Fitting an antibody to mouse Resistin-like alpha

An arginine stands out on one loop of mouse Resistin-like alpha, offering a positive charge beside a largely hydrophobic patch formed by a tryptophan, a phenylalanine and neighbouring leucines. The binder facing this site is an antibody Fv. All structures and outcomes here are computed, so each change in binding is a prediction rather than a measurement.

The target sequence: DETIEIIVENKVKELLANPANYPSTVTKTLSCTSVKTMNRWASCPAGMTATGCACGFACGSWEIQSGDTCNCLCLLVDWTTARCCQLS

The starting antibody: VH: QVQLVQSGAEVKKPGASVKVSCKASGYTFTDDAIHWVRQAPGQGLEWMGYIYPEDGLTKYNEKFKGKATMTSDTSASTAYMELSSLRSDDTAVYYCARNKYEEPKIDYWGQGTTVTVSS VL: DIVMTQSPSTLSASVGDRVTITCKASQSIRKALAWYQQKPGKAPKLLISDATNLQSGVPSRFSGSGSGTEFTLTISSLQPDDFATYFCQQSADGTLTFGQGTKLEIK

Predicted starting complex, target first:
């Protein structure tokens, strides 16, 4: 009789033999930093994505443009912080 | 519709003070900022600062700190700007204007109040 | 401090003309720019916010363009009602600064 352990091991080997199943074999590191400006916007460094924004003036109205720029929509915002991340 | 109606023209001597009023209607007064902008004769526009009536939060252009005091009376839906120690170069038209919270614009203006300071 | 400089200071034009007014910022303000129209003895009127967003009720012959440090207000076919002074205004840093104005006069 084939044990459940052997069946599972064989299925795992079968899945790992297919190169299409291997995007996870490349180790990537999530690196994040914050970019603060004294403006109504803040842009992430090249290659990074904005994952969130904070706005001065208690402004809760913001958007991310082009995937890398926090844009705070209140007129009187005096600083913006972008949380920028990349996989590398 | 949004309206901002300002108090009438004032003539003052140097050293006096003046308090300009701005009565708002057509929106919830405490929701939005009121800006004050001056325009000296023949000159451009100069931002003086703002007040948020809900909590009285103010921000002043550094040029006008100590000169202007911005307040509001929420029960009367009215913003005020007081100018102290008036000088002849304070002669100008003073505007109030509404900035809807969370919008990047000043969309409605009062008619202006002329303050003339002369000896 | 952010300085806003308009050009020209005065512009003479005829009804039907295409008119262009320029505003330059001393540092990047991205799109934090508004345009106002002011007629003698009247309060300013908002035309455009965030460099390109036409205010409701403003005729479509008005348009804004630009970002960064250079901005343009265009009137595609000048009408008699359009003779006025125009101001740009920055809001990039939690303070407001106006340009010095451009007076548009009948030729």
């Amino acid at each position: 009789d084939e044990t459940i352990e052997i069946i599972v091991e064989n299925k795992v080997k079968e899945l790992l033999a297919n190169p299409a199943n291997y995007p996870s074999t490349v180790t990537k590191t999530l690196s994040c930093t914050s970019v603060k400006t004294m403006n109504r916007w803040a842009s992430c460094p090249a290659g990074m994505t904005a994952t969130g924004c904070a706005c001065g003036f208690a402004c809760g109205s913001w958007e991310i443009q082009s995937g890398d720029t926090c844009n705070c929509l209140c007129l009187l915002v005096d600083w913006t912080t972008a949380r920028c991340c990349q996989l590398s | 519709q949004v309206q901002l109606v300002q108090s009438g023209a004032e003539v003052k001597k140097p050293g006096a003070s003046v308090k300009v009023s701005c009565k708002a209607s057509g929106y919830t007064f405490t929701d939005d900022a009121i800006h004050w902008v001056r325009q000296a004769p023949g000159q451009g526009l100069e931002w003086m600062g703002y007040i948020y009536p809900e909590d009285g939060l103010t921000k002043y252009n550094e040029k006008f700190k100590g000169k202007a005091t911005m307040t509001s009376d929420t029960s009367a839906s009215t913003a005020y700007m007081e100018l102290s120690s008036l000088r002849s170069d304070d002669t100008a038209v003073y505007y109030c204007a509404r900035n809807k919270y969370e919008e990047p614009k000043i969309d409605y203006w009062g008619q202006g109040t002329t303050v003339t300071v002369s000896s | 401090d952010i300085v806003m400089t308009q050009s020209p200071s005065t512009l003479s034009a005829s009804v039907g003309d295409r008119v262009t007014i320029t505003c330059k910022a001393s540092q990047s303000i991205r799109k934090a720019l508004a345009w106002y129209q002011q007629k003698p003895g009247k309060a300013p009127k908002l035309l455009i916010s965030d460099a390109t967003n036409l205010q409701s009720g403003v005729p479509s012959r008005f348009s804004g363009s630009g970002s960064g440090t250079e901005f343009t207000l265009t009137i595609s076919s000048l009408q008699p009602d359009d003779f006025a002074t125009y101001f740009c205004q920055q809001s990039a840093d939690g303070t407001l600064t106006f340009g010095q104005g451009t007076k548009l006069e009948i030729k």

Numbering runs sequentially along each chain. Antibody residues are marked heavy or light, and unmarked residues belong to the target.

In the starting model, Arg40 forms a salt bridge with light Asp50 and hydrogen bonds with light Ser91 and the backbone of light Ala92. Light Arg30 lies against Trp41, while heavy-chain residues cover Phe57 and Leu76. Both chains meet at Leu75.

What does reversing a charge in CDR-H2 with heavy D55K do? It brings a slight predicted gain and becomes the running best. Neither aspartate nor lysine holds a steady contact with the target. Heavy Tyr101 newly packs against Cys74, but the contacts offer no direct explanation.

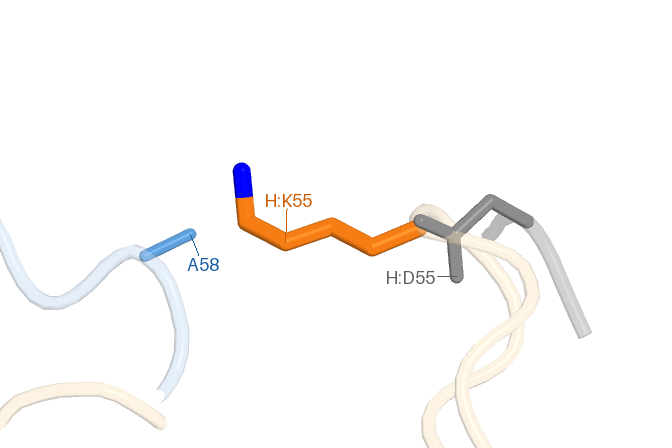
Heavy D55K near Ala58, with the old binder laid onto the new pose; old side chains are gray, new ones orange and target residues blue. Dashes in these pictures mark polar contacts in a single prediction; the description keeps to bonds found in a majority of the models.

Can CDR-L3 take a branched side chain, as in light A92T? The substitution is predicted to be neutral and is not kept. Threonine preserves the backbone hydrogen bond to Arg40 but gives up alanine's packing on Trp41.

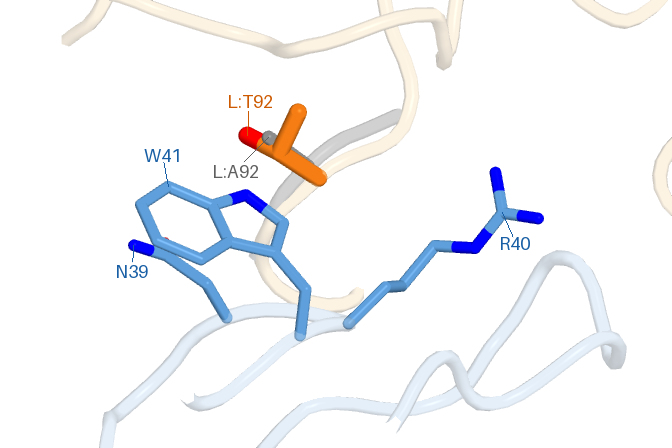
Light A92T beside Asn39, Arg40 and Trp41.

What about an aromatic ring there, light A92Y? Predicted binding is again about level, so alanine stays. Tyrosine retains the Arg40 and Trp41 contacts and adds packing and a hydrogen bond with Asn39. Those additions may be offset by the loss of hydrogen bonds from light Arg30 to Gln65 and light Ser91 to Arg40.

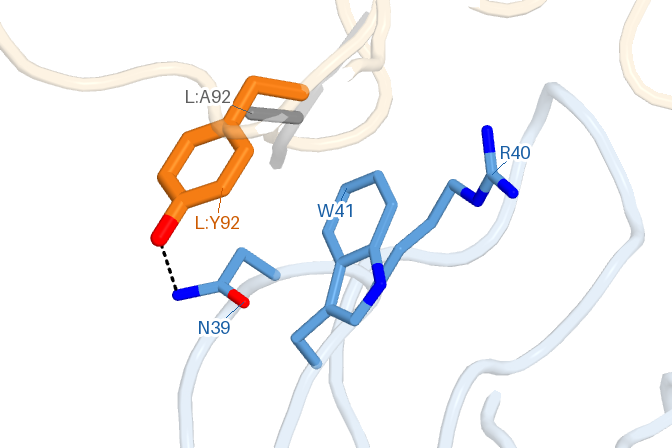
Light A92Y with Asn39, Arg40 and Trp41.

How does CDR-H3 respond to heavy P104Y? The modelled interface deteriorates. Proline only grazes Arg40, Leu73 and Leu75, whereas tyrosine settles against Arg40 and Leu73. The added contact does not explain a loss, though proline's rigidity may help to shape the loop.

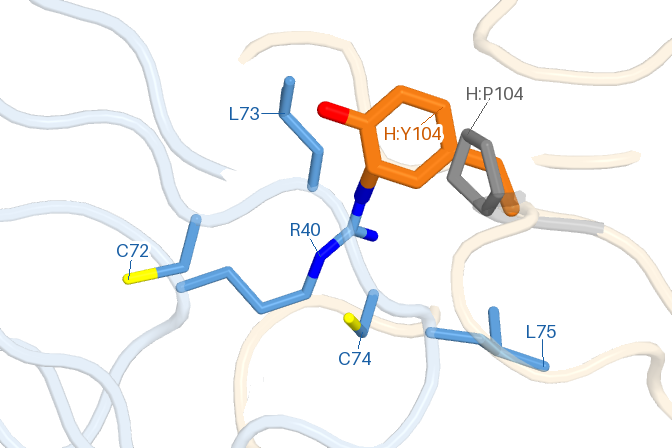
Heavy P104Y among Arg40, Leu73, Cys74 and Leu75.

Does a flexible amide suit CDR-L3, as in light A92Q? This candidate is a poorer predicted binder. Like tyrosine at this position, glutamine keeps alanine's contacts and hydrogen bonds to Asn39, while light Arg30 releases Gln65. Such similar contacts leave the different outcomes unexplained.

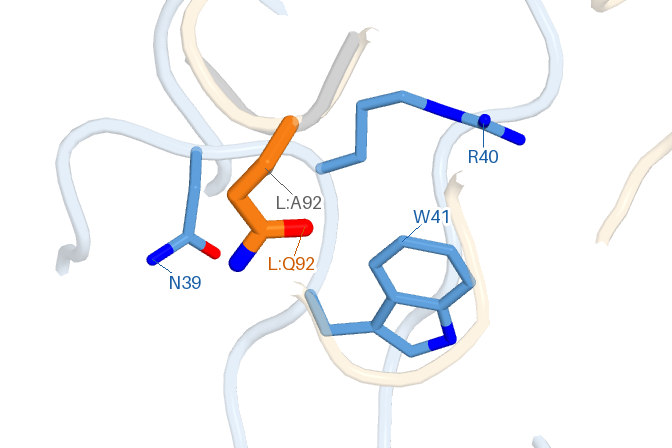
Light A92Q next to Asn39, Arg40 and Trp41.

What happens when light A32S and light D93G arrive together? The pair is predicted to be tolerated, but is not carried forward. In CDR-L1, serine turns alanine's faint touch on Arg40 into a hydrogen bond. In CDR-L3, glycine remains at the fringe of Met38, Val77 and Asp78, much like the aspartate it replaces.

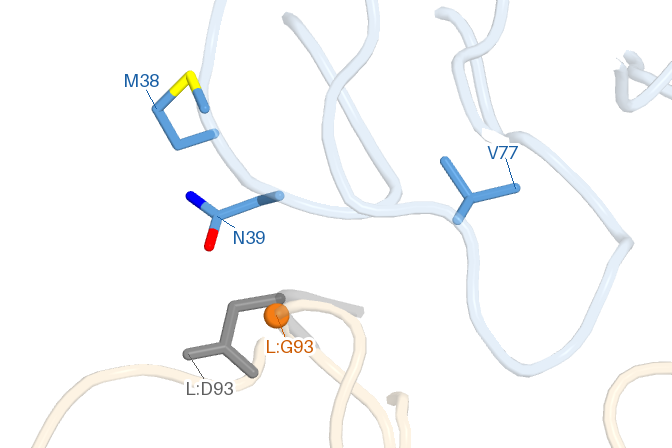
Light D93G near Met38, Asn39 and Val77.

How do the charges introduced by light S91D and light G94R fare? Together they leave predicted binding about unchanged, and neither is kept. The aspartate replaces serine's hydrogen bond to Arg40 with a salt bridge. The arginine pairs with Asp78, but glycine's backbone bond to Val77 disappears. Charged groups must shed water to pair up, which may cancel their benefit.

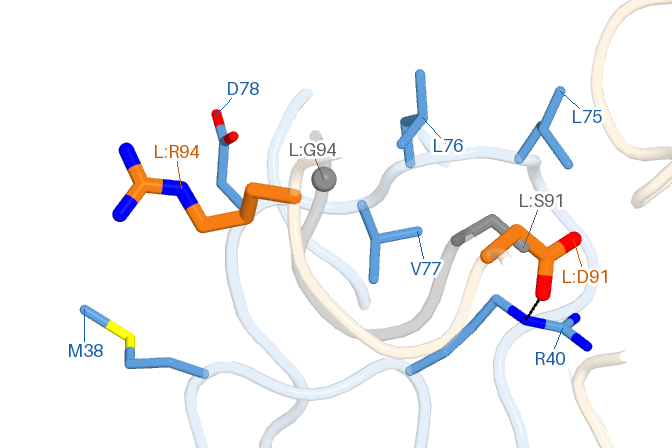
Light G94R and light S91D with Arg40, Leu75, Val77 and Asp78.

What follows from shortening a CDR-L1 side chain with light R30S? The result is a predicted loss. Serine still touches Trp41 and hydrogen bonds to Asn71 instead of Gln65. Nearby, light Lys31 gains a salt bridge to Glu63, but light Ala92 comes away from Trp41. Arginine's long, flat-tipped side chain plausibly covers the indole ring better than serine can.

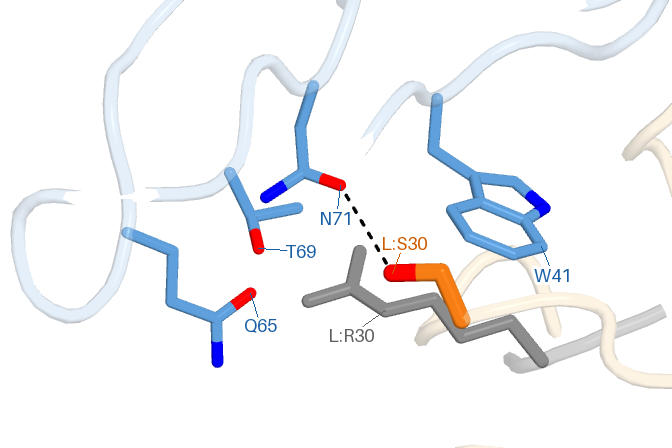
Light R30S with Trp41, Gln65, Thr69 and Asn71.

Does CDR-H3 accept a swap from polar to hydrophobic, heavy N99L? It is predicted to be severely damaging. Asparagine rests against Leu75, and with leucine the complex cannot be placed reliably, so there are no new contacts to read. The amide may support the loop's conformation in a way a hydrocarbon cannot.

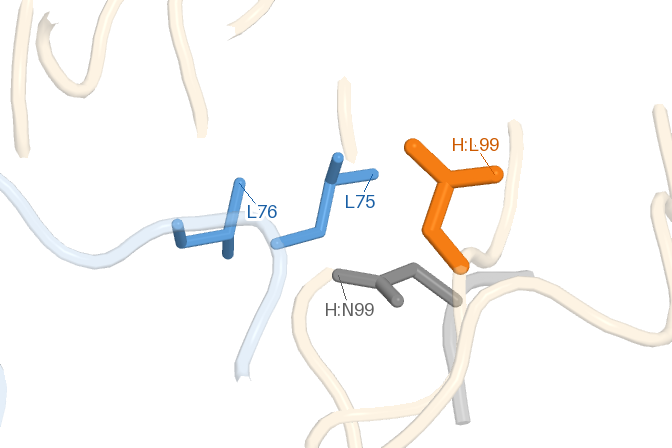
Heavy N99L near Leu75 and Leu76.

And a leucine in CDR-L3, through light G94L? This is predicted to be deleterious. Glycine makes a backbone hydrogen bond with Val77, while the leucine candidate yields no trustworthy pose. Bulk alone is a doubtful explanation, since arginine is tolerated here alongside light S91D.

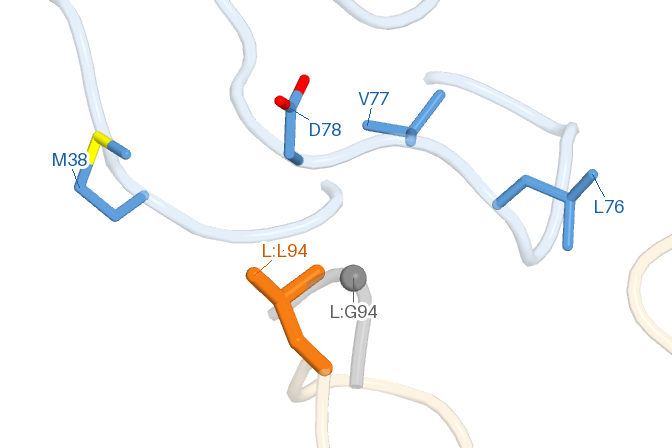
Light G94L near Met38, Leu76, Val77 and Asp78.

What does removing an aromatic ring with heavy Y101P do? It makes little predicted difference, and tyrosine stays. Proline still meets Phe57 but loses the Cys74 contact and the hydrogen bond to the Ala58 backbone. New packing elsewhere, on Arg40, Leu73 and Leu76, may compensate.

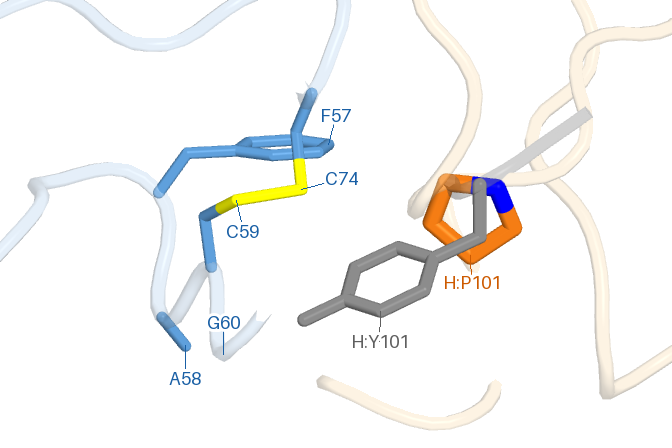
Heavy Y101P with Phe57, Ala58 and Cys74.

How does light S91D behave alone? It is predicted to be neutral and is set aside. Aspartate keeps serine's packing on Leu75 and forms a salt bridge with Arg40, while light Ala92 loses Trp41. Since light Asp50 already pairs with Arg40, another acid may have little to add.

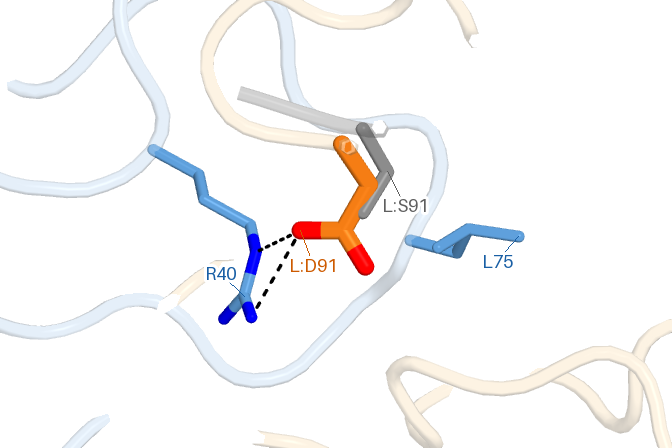
Light S91D beside Arg40 and Leu75.

What if light A32S is combined with light L96V? The modelled interface improves slightly, and both substitutions join the running best. Serine again hydrogen bonds to Arg40, the shorter valine draws back from Leu75, and heavy Pro104 gains packing on Leu73. A small hydroxyl is a reasonable partner for arginine, but neither substitution is tested alone, so the credit belongs to the pair.

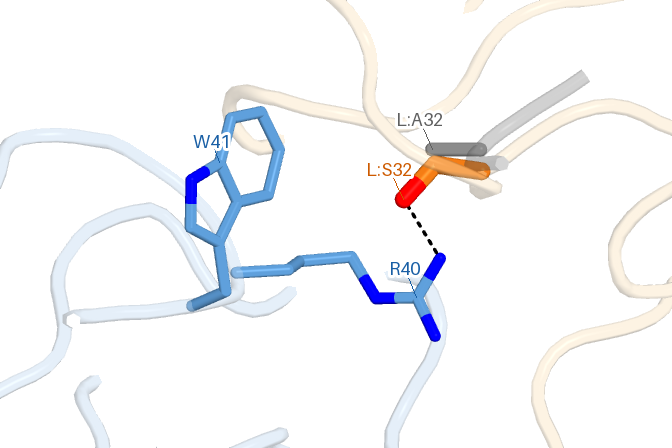
Light A32S beside Arg40 and Trp41.

Can a positive charge stand in for a ring, as in heavy Y101R? The exchange is predicted to be tolerated, without displacing the running best. Arginine hydrogen bonds to the backbones of Phe57 and Ala58, but tyrosine's packing on Phe57 goes, as does that of heavy Tyr52. Polar and nonpolar contacts appear to trade about evenly.

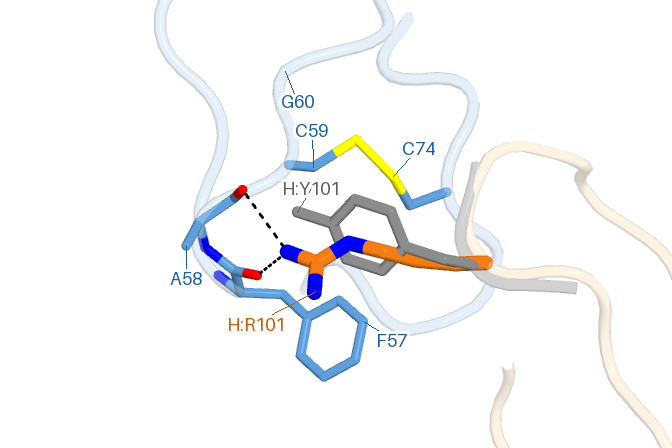
Heavy Y101R with Phe57, Ala58 and Gly60.

What does light D93G do as a single substitution? It produces a predicted loss. Both residues merely brush the target, but heavy Asn99 loses its packing on Leu75 and light Ser91 its bond to Arg40. Glycine may loosen CDR-L3, although any such cost seems to depend on context, given the neutral result when it arrives with light A32S and light Leu96 is still present.

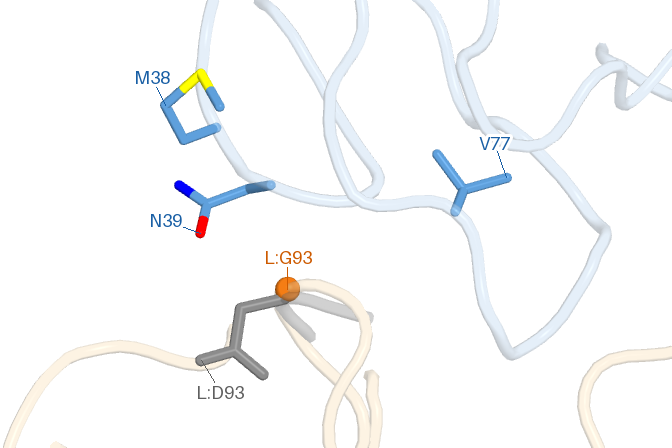
Light D93G with Met38, Asn39 and Val77.

What comes of trimming both chains, with heavy E102D and light R30S? The candidate is a poorer predicted binder. Aspartate scarcely reaches Ser61 and Cys74, where glutamate packs, and heavy Tyr101 lets go of Phe57 and Ala58. Serine touches Asn39 and Trp41 but lacks the bond to Gln65. Light R30S is already unfavorable alone, so the aspartate's share is uncertain.

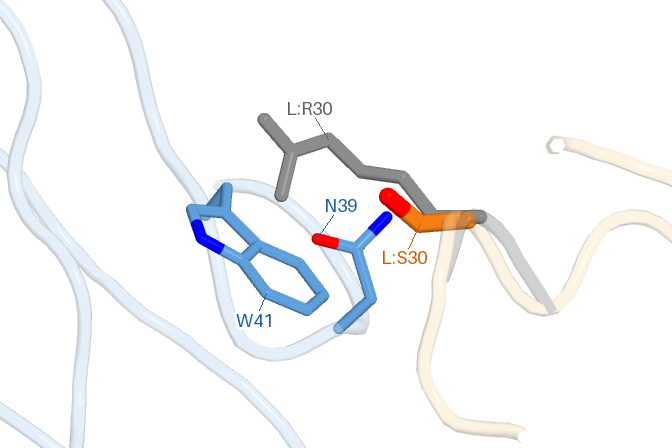
Light R30S near Asn39 and Trp41, with the old binder laid onto the new pose.

How does CDR-H2 take a flexible side chain in place of a ring, heavy Y50M? The predicted gain is large, making this the running best. Tyrosine touches Phe57 and Leu76, whereas methionine keeps only Phe57. Around it, heavy Trp47 packs on Leu76, and heavy Lys59 lies against Phe57 and forms a salt bridge with Asp78. The slimmer side chain may let these neighbours close in. That apparently outweighs losing the hydrogen bonds from light Ser91 to Arg40 and light Gly94 to Val77, along with heavy Tyr101's contact with Phe57.

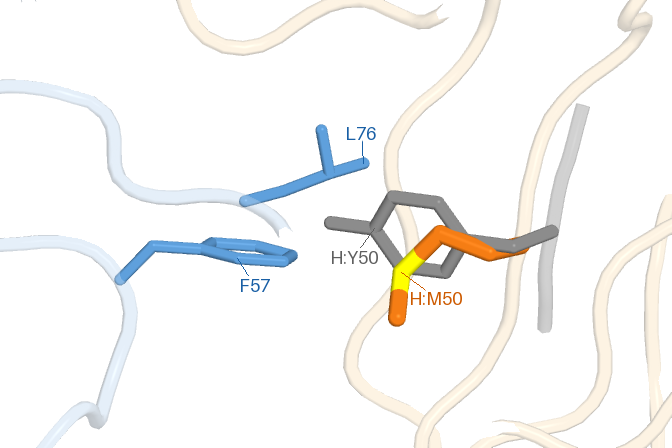
Heavy Y50M beside Phe57 and Leu76.

Does a charge reversal in CDR-H3, heavy E102R, matter? It is predicted to be neutral, and glutamate is retained. Glutamate now hydrogen bonds to the Gly60 and Ser61 backbones and packs on both residues and Cys74. Arginine keeps only the packing on Ser61, though new contacts from heavy Tyr101 to Cys59 and heavy Pro104 to Leu75 may make up the difference.

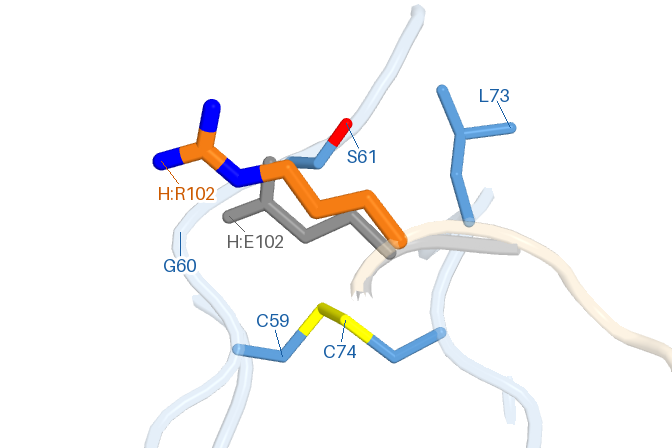
Heavy E102R with Gly60, Ser61 and Cys74.

What about removing the neighbouring charge with heavy E103Q? Predicted binding holds steady, and the substitution is not adopted. Glutamate and glutamine both only skim Leu73, Cys74 and Leu75, suggesting that this charge does little at the interface.

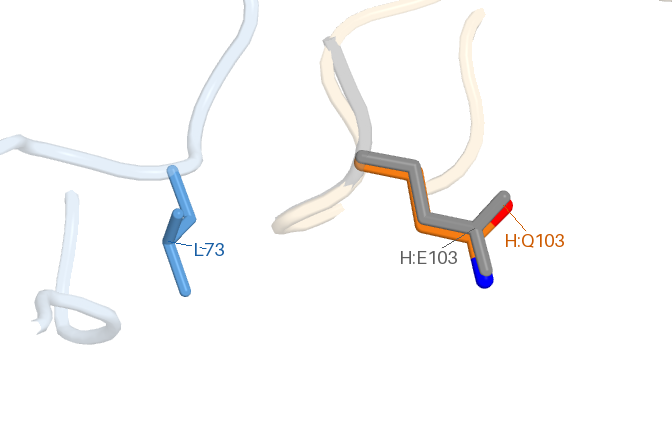
Heavy E103Q near Leu73.

The best design overall carries heavy Y50M, heavy D55K, light A32S and light L96V. It is a far better predicted binder than the start, with moderate confidence in its modelled interface.

Its sequence: VH: QVQLVQSGAEVKKPGASVKVSCKASGYTFTDDAIHWVRQAPGQGLEWMGMIYPEKGLTKYNEKFKGKATMTSDTSASTAYMELSSLRSDDTAVYYCARNKYEEPKIDYWGQGTTVTVSS VL: DIVMTQSPSTLSASVGDRVTITCKASQSIRKSLAWYQQKPGKAPKLLISDATNLQSGVPSRFSGSGSGTEFTLTISSLQPDDFATYFCQQSADGTVTFGQGTKLEIK

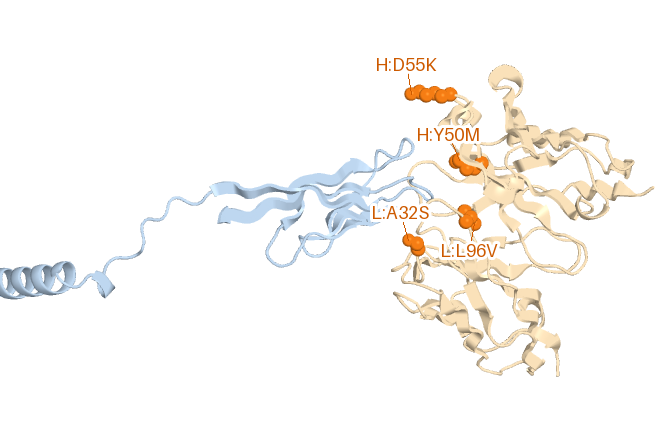
The final complex, with the target pale blue, the antibody pale orange and side chains that differ from the start as orange spheres.

What does this target want from a binder? The predictions favor close hydrophobic packing around Phe57, Leu75 and Leu76. The clearest preference is for methionine over tyrosine at heavy position 50. Heavy Tyr52, heavy Leu57 and heavy Lys59 join it around Phe57, with the lysine also pairing with Asp78. Heavy His35, heavy Trp47 and light Val96 cover Leu76, while heavy Asn99, heavy Ile106 and light Ser91 meet Leu75.

At Arg40, the favored arrangement is an acid at light position 50, a small hydroxyl at light 32 (together with valine at light 96) and a backbone bond from light 92, where alanine suffices. Trp41 and Gln65 are best served by the long arginine at light 30. Heavy positions 101 and 102 contact the stretch from Ala58 to Ser61 but accept quite different side chains.

The predictions argue most strongly against leucine at heavy 99, and also against tyrosine at heavy 104, serine at light 30, glutamine at light 92, leucine at light 94 and, in at least one context, glycine at light 93. They favor judging a substitution by how the whole interface settles around it, because an extra hydrogen bond or salt bridge often brings no predicted gain.